# Mutating an antibody Fv against a bacterial PemK-like protein

The target is a bacterial PemK-like protein: MTTIQAGEFWVADIPFTSGEGSKKRPILVLWLDGNDLVAAVVTSAKPRTQTDVSLNDWVASGLRVASTVRLSRLDCLEQSLLLAKIGQVSESDAKRLKELWDLYVKPQF

The starting Fv, numbered sequentially along each chain: VH: EVQLLESGGGLVQPGGSLRLSCAASGFIIINYGMSWVRQAPGKGLEWVSSITANVGLKYYADSVKGRFTISRDNSKNTLYLQMNSLRAEDTAVYYCARELEDREQDTEPFDVWGQGTTVTVSS VL: QAVLTQPASLSASPGASASLTCTLRSGISVDFYDIYWYQQKPGSPPQYLLRYFSDSDKQQGSGVPSRFSGSKDASANAGILLISGLQSEDEADYYCMIETVDSDVFGGGTKLTVL

Every structure and binding effect described here is predicted by computation rather than measured.

## Heavy-chain E99S/E108Y

Heavy-chain E99S/E108Y is predicted to improve binding over the start, and becomes the running best. In CDR-H3, S99 gives up the glutamate's salt bridge to target R48, while Y108 packs against that arginine, which E108 only grazed. An aromatic ring may suit arginine's flat guanidinium group, but contacts also shift elsewhere, and neither mutation can take sole credit.

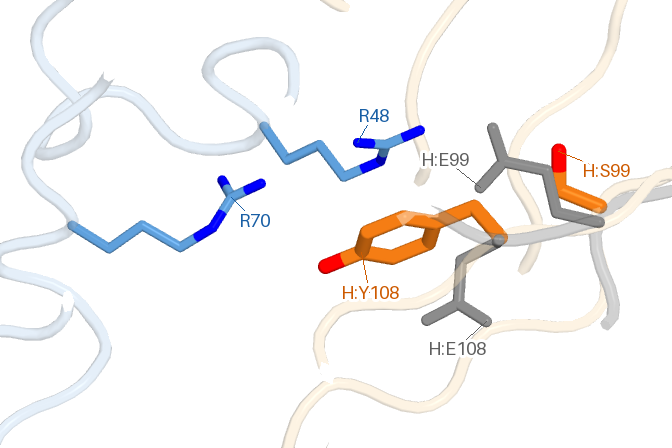
Heavy-chain E99S/E108Y near target R48 and R70, with old side chains gray, new ones orange and target residues blue. These views use one predicted model apiece and draw its polar contacts as dashes; a bond that most other predictions lack is treated as absent in the text.

## Light-chain T100Y/V101L

Light-chain T100Y/V101L is predicted to impair binding severely, so the running best stands. T100 and V101 tie CDR-L3 to target K46 and S44, respectively, through backbone-to-backbone hydrogen bonds. Both bonds disappear, along with close packing against target A66 and S67. The larger side chains probably push the loop out of position.

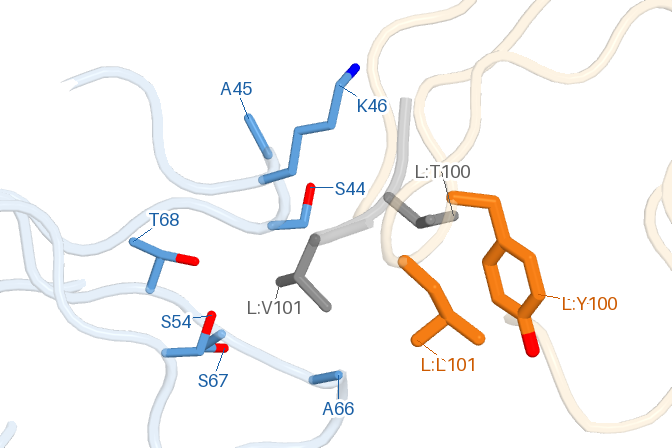
Light-chain T100Y/V101L beside target S44, K46, A66 and S67.

## Heavy-chain V55E with light-chain E99W

Pairing heavy-chain V55E with light-chain E99W is predicted to impair binding greatly, and the candidate is dropped. In CDR-H2, E55 gains packing against target T49 and Q50 and a hydrogen bond to the Q50 backbone. In CDR-L3, however, E99 had formed salt bridges with target K46 and R48, bonded to the K46 backbone and packed against A45 and K46. Tryptophan keeps only the K46 packing, a loss that likely outweighs the gains.

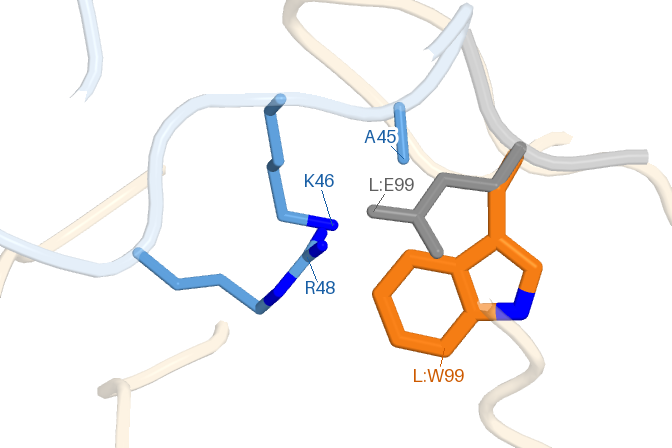
Light-chain E99W with target A45, K46 and R48.

## Light-chain I28F

Light-chain I28F is predicted to improve binding and joins the running best. This CDR-L1 position goes from no lasting target contact to a faint touch on V65, and nearby light-chain D31 gains a salt bridge to target R64. With so little direct contact, the ring may act by settling its own loop.

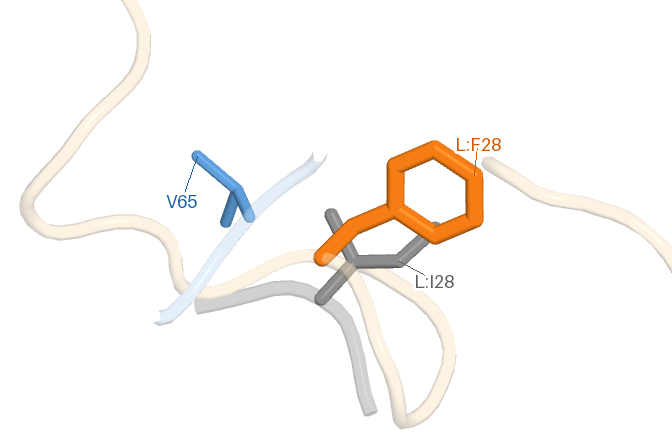
Light-chain I28F near target V65.

## Heavy-chain D106E with light-chain D34W

The candidate carrying heavy-chain D106E and light-chain D34W is predicted to impair binding and is set aside. The longer CDR-H3 acid keeps its salt bridge to target R70 and reaches R73, but loses its hydrogen bond to T43. In CDR-L1, tryptophan replaces a salt bridge to target K23 with a glancing contact. Either lost polar interaction could be responsible.

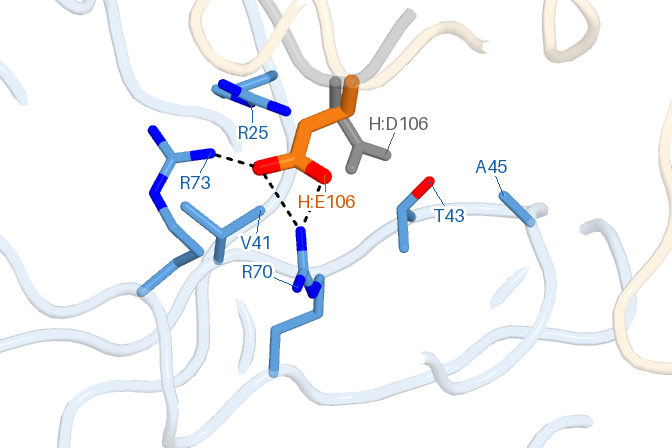
Heavy-chain D106E among target V41, T43, R70 and R73.

## Heavy-chain R103W with light-chain E99V

Together, heavy-chain R103W and light-chain E99V are predicted to impair binding, and neither is kept. The CDR-H3 tryptophan removes a positive charge near target R70 and lies against T49 and R70, giving up a hydrogen bond to S72 and packing against R73. Light-chain V99 retains only contact with target A45. Its missing salt bridges to K46 and R48 are a plausible cost.

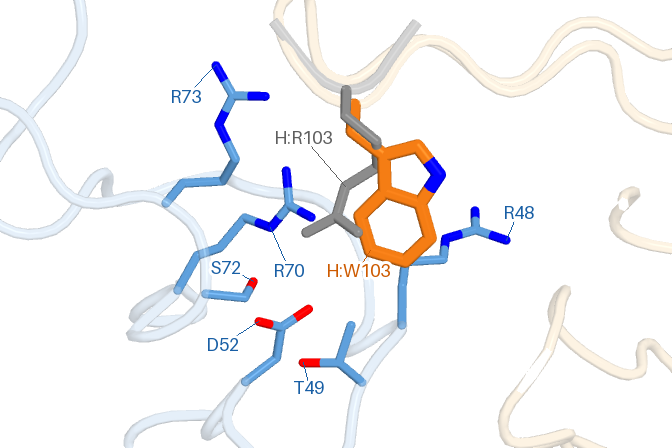
Heavy-chain R103W near target T49, R70, S72 and R73.

## Heavy-chain D106W with light-chain E99W

Heavy-chain D106W with light-chain E99W is predicted to impair binding sharply, leaving the running best unchanged. Heavy-chain W106 rests against target K23 and V41, whereas the aspartate bonded to T43 and R70. Light-chain W99 packs against target A45 and R48 but cannot form salt bridges. On this basic surface, bulk seems a poor substitute for negative charge.

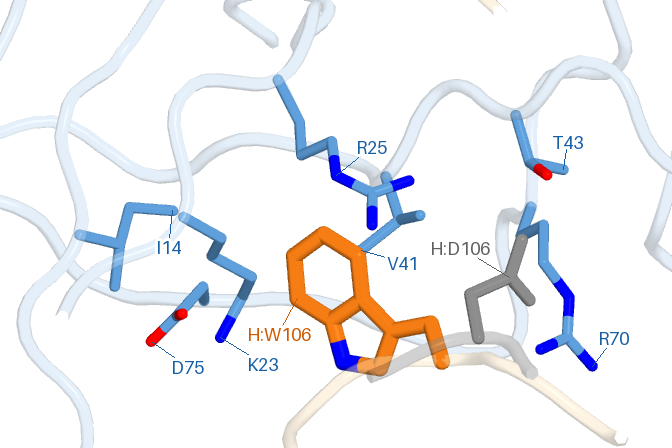
Heavy-chain D106W among target K23, V41, T43 and R70.

## Light-chain E99A/S103I

Light-chain E99A/S103I is predicted to impair binding by a wide margin and is discarded. Position 103 in CDR-L3 only brushes target K46 with either side chain, while A99 loses the glutamate's bonds to K46 and R48. Since a small replacement also fares poorly, lost polar contacts look a likelier common cause than crowding alone.

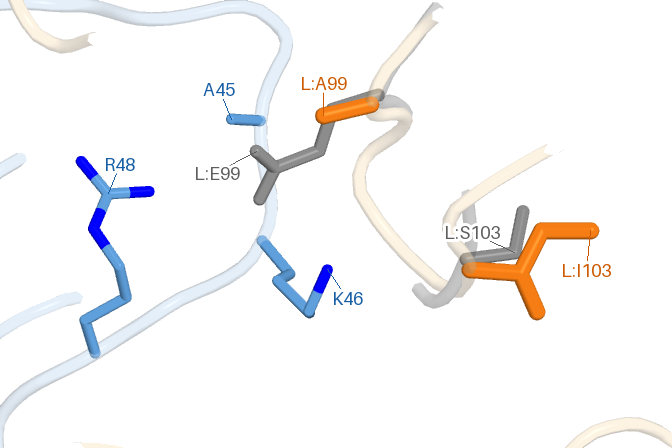
Light-chain E99A/S103I beside target A45, K46 and R48.

## Heavy-chain Y108D

Heavy-chain Y108D leaves predicted binding about the same, so the running best keeps its tyrosine. Aspartate trades packing against target R48 for a salt bridge. That arginine also gains hydrogen bonds from other heavy-chain residues but loses its salt bridge with light-chain E99. The two ways of holding R48 appear roughly equivalent.

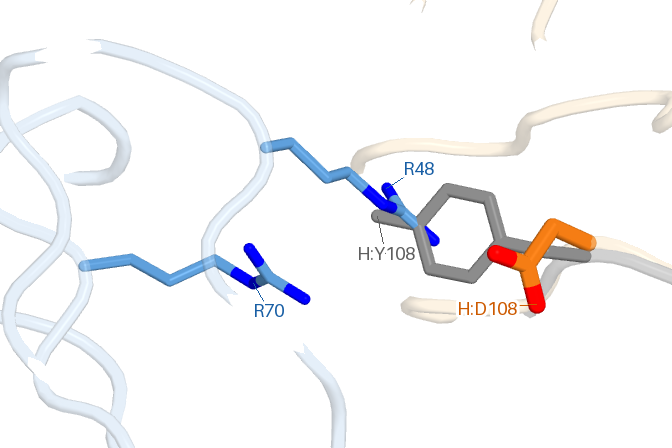
Heavy-chain Y108D near target R48 and R70.

## Heavy-chain Y108D with light-chain V101L

When heavy-chain Y108D comes with light-chain V101L, the pair is predicted to impair binding and is not adopted. Heavy-chain D108 again pairs with target R48. Light-chain L101 still packs against target A66 and S67 but loses the backbone hydrogen bond to S44. Because Y108D alone was neutral, leucine is the likely cause, perhaps because its longer side chain displaces the backbone.

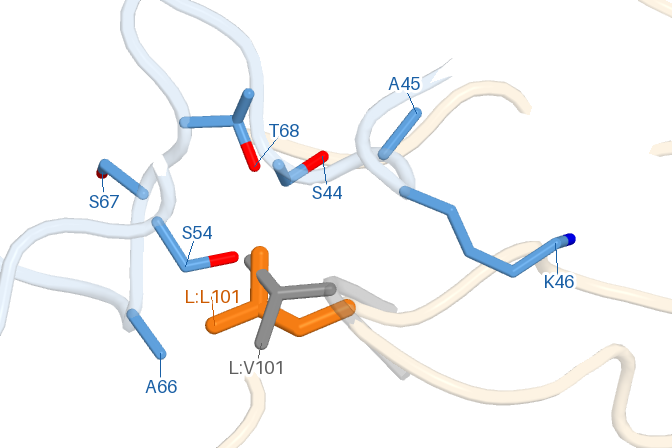
Light-chain V101L with target S44, A66 and S67.

## Heavy-chain T52S/S99R

Heavy-chain T52S/S99R is predicted to impair binding, and the running best holds. In CDR-H2, S52 preserves packing against target R48 and adds a hydrogen bond to its backbone. Heavy-chain R99 puts a positive charge near target K46, where serine had no persistent contact. Repulsion is a reasonable explanation, although CDR-H3 also rearranges its other contacts.

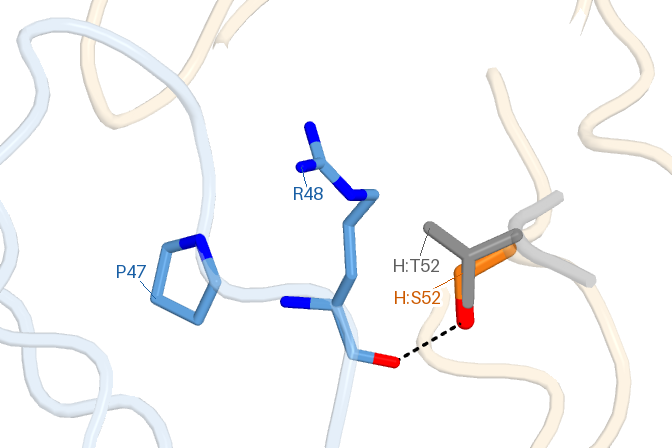
Heavy-chain T52S beside target P47 and R48.

## Light-chain F32H/E99W

Light-chain F32H/E99W is predicted to impair binding heavily and goes no further. In CDR-L1, histidine still lies against target R64 and V65, but the hydrogen bond from its backbone to S44 is gone. Light-chain W99 packs against target A45 and K46, as glutamate did, without the polar bonds. Covering the same surface is apparently not enough.

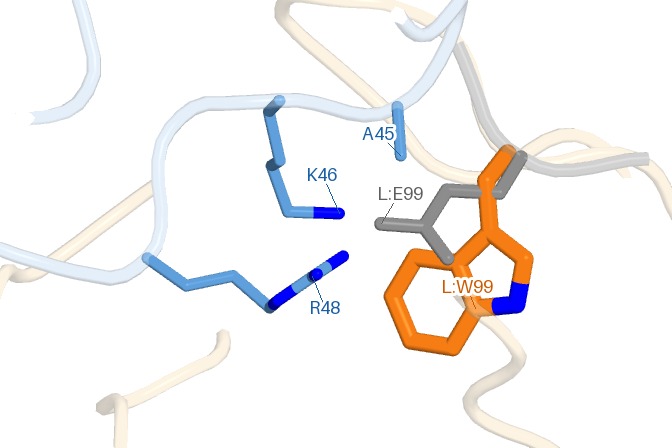
Light-chain E99W near target A45, K46 and R48.

## Heavy-chain Y108E with light-chain Y33F

Combining heavy-chain Y108E with light-chain Y33F is predicted to impair binding, so both tyrosines stay. Heavy-chain E108 loses contact with target R48 and does not form the salt bridge that aspartate made. In CDR-L1, F33 packs against target S44 and V65 as before. The contacts point toward position 108, though the missing light-chain hydroxyl may also matter.

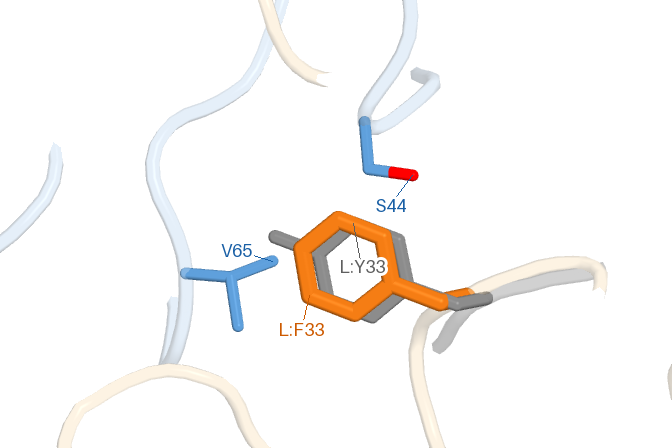
Light-chain Y33F beside target S44 and V65.

## Heavy-chain Q105R with light-chain S29I

Heavy-chain Q105R with light-chain S29I is predicted to improve binding, and both enter the running best. In CDR-L1, isoleucine packs against target R64 and V65, which serine hardly reached, although light-chain D31 loses its salt bridge to R64. In CDR-H3, R105 keeps the packing against target F16 and the bond from its backbone to K23, but loses the one to R25. Added nonpolar contact may explain the gain, but the two effects cannot be separated.

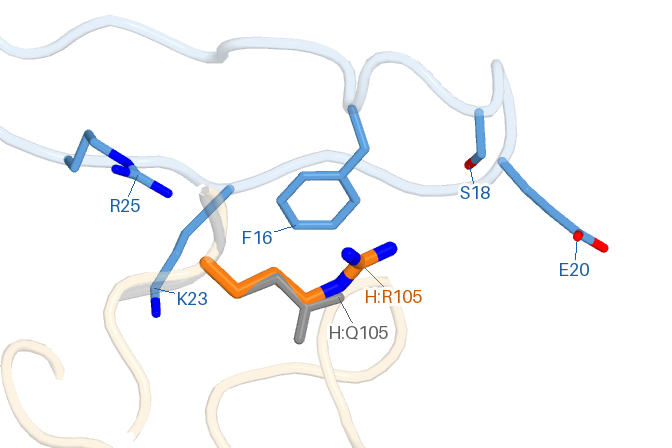
Heavy-chain Q105R among target F16, E20, K23 and R25.

## Heavy-chain Y108F with light-chain S56T

Predicted binding is essentially unchanged by heavy-chain Y108F with light-chain S56T, and neither is carried forward. Phenylalanine packs against target R48 as tyrosine did, and the CDR-L2 threonine preserves serine's hydrogen bonds to the target S22 backbone. This suggests that the tyrosine hydroxyl is dispensable.

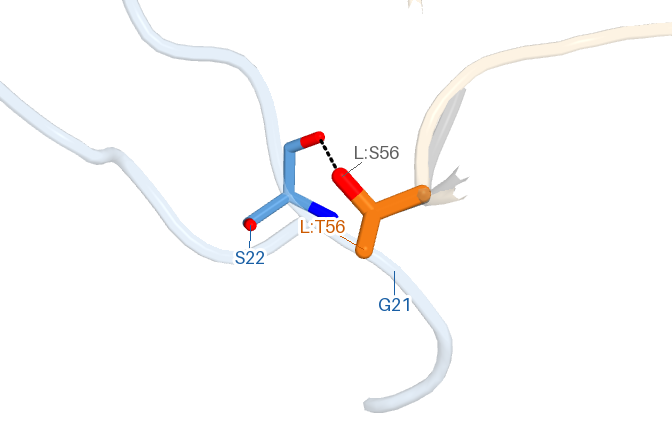
Light-chain S56T beside target G21 and S22.

## Heavy-chain R103V

Heavy-chain R103V makes little difference to predicted binding, so arginine remains. Valine gives up the hydrogen bond to target S72 and packing against R73, but removes the like charge near R70 and bonds to R73 through its own backbone. These gains and losses may cancel.

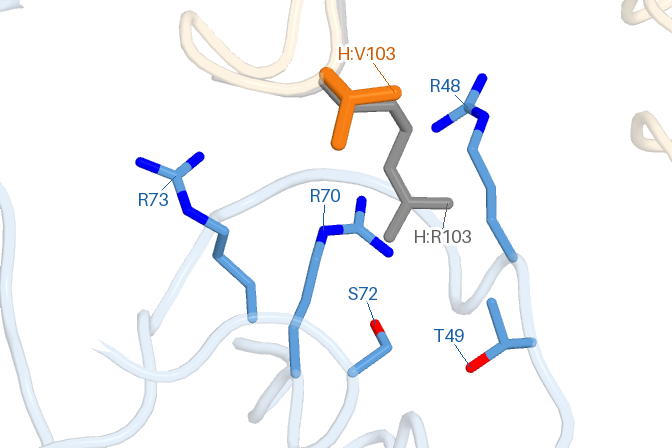
Heavy-chain R103V near target R70, S72 and R73.

## Light-chain E99I/D104W

Light-chain E99I/D104W is predicted to impair binding severely and is rejected. Both CDR-L3 acids formed salt bridges to target K46, and E99 also paired with R48. Their replacements offer only packing, I99 against target A45 and W104 against K46. Leaving that lysine without either charged partner probably accounts for much of the loss.

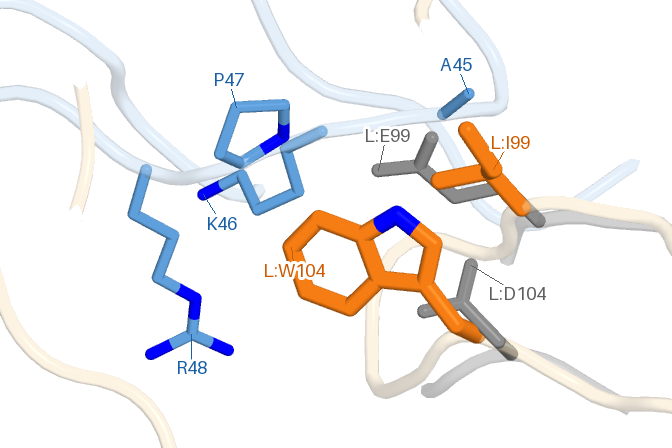
Light-chain E99I/D104W with target A45, K46, P47 and R48.

## Heavy-chain E99S/Q105R/E108Y with light-chain I28F/S29I

The best candidate overall carries heavy-chain E99S/Q105R/E108Y and light-chain I28F/S29I. Together these mutations are predicted to improve binding greatly over the start, and the interface is modelled with confidence.

Its sequence: VH: EVQLLESGGGLVQPGGSLRLSCAASGFIIINYGMSWVRQAPGKGLEWVSSITANVGLKYYADSVKGRFTISRDNSKNTLYLQMNSLRAEDTAVYYCARSLEDRERDTYPFDVWGQGTTVTVSS VL: QAVLTQPASLSASPGASASLTCTLRSGFIVDFYDIYWYQQKPGSPPQYLLRYFSDSDKQQGSGVPSRFSGSKDASANAGILLISGLQSEDEADYYCMIETVDSDVFGGGTKLTVL

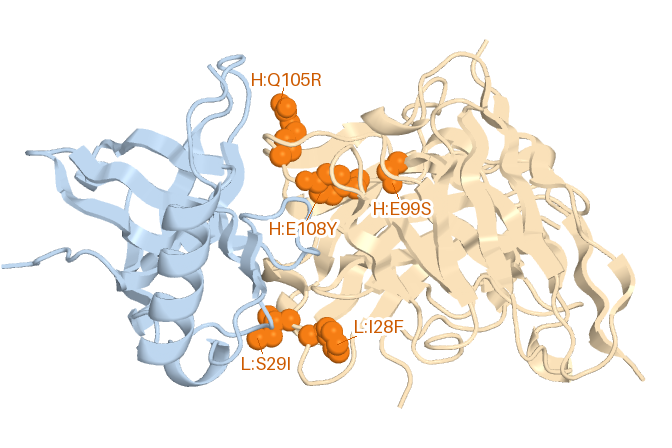
The whole final complex, with the target pale blue, the binder pale orange and side chains that differ from the start as orange spheres.

## What the predictions favor against this target

The predictions favor well-placed acids facing the target's basic residues: light-chain E99 and D104 at target K46, light-chain D34 and D57 at K23, and heavy-chain D106 at R70. The case is strongest for light-chain E99, which also reaches target R48. Every candidate that replaces it fares worse, although each carries a second mutation.

Target R48 is served about equally by an aromatic ring or aspartate at heavy-chain 108, with a small, neutral serine at heavy-chain 99. Around target R64 and V65, the favored design offers nonpolar or aromatic side chains at light-chain 28, 29, 32 and 33. Heavy-chain E104 and R105 cover target F16, while heavy-chain 103 accepts arginine or valine. The compact light-chain T100 and V101 appear to preserve backbone pairing with target K46 and S44.

The predictions argue against exchanging interface acids for hydrophobic residues, enlarging light-chain 101 to leucine, or placing a positive charge beside target K46. Extra packing seems most useful where it leaves the charge pairs and backbone bonds of CDR-L3 intact.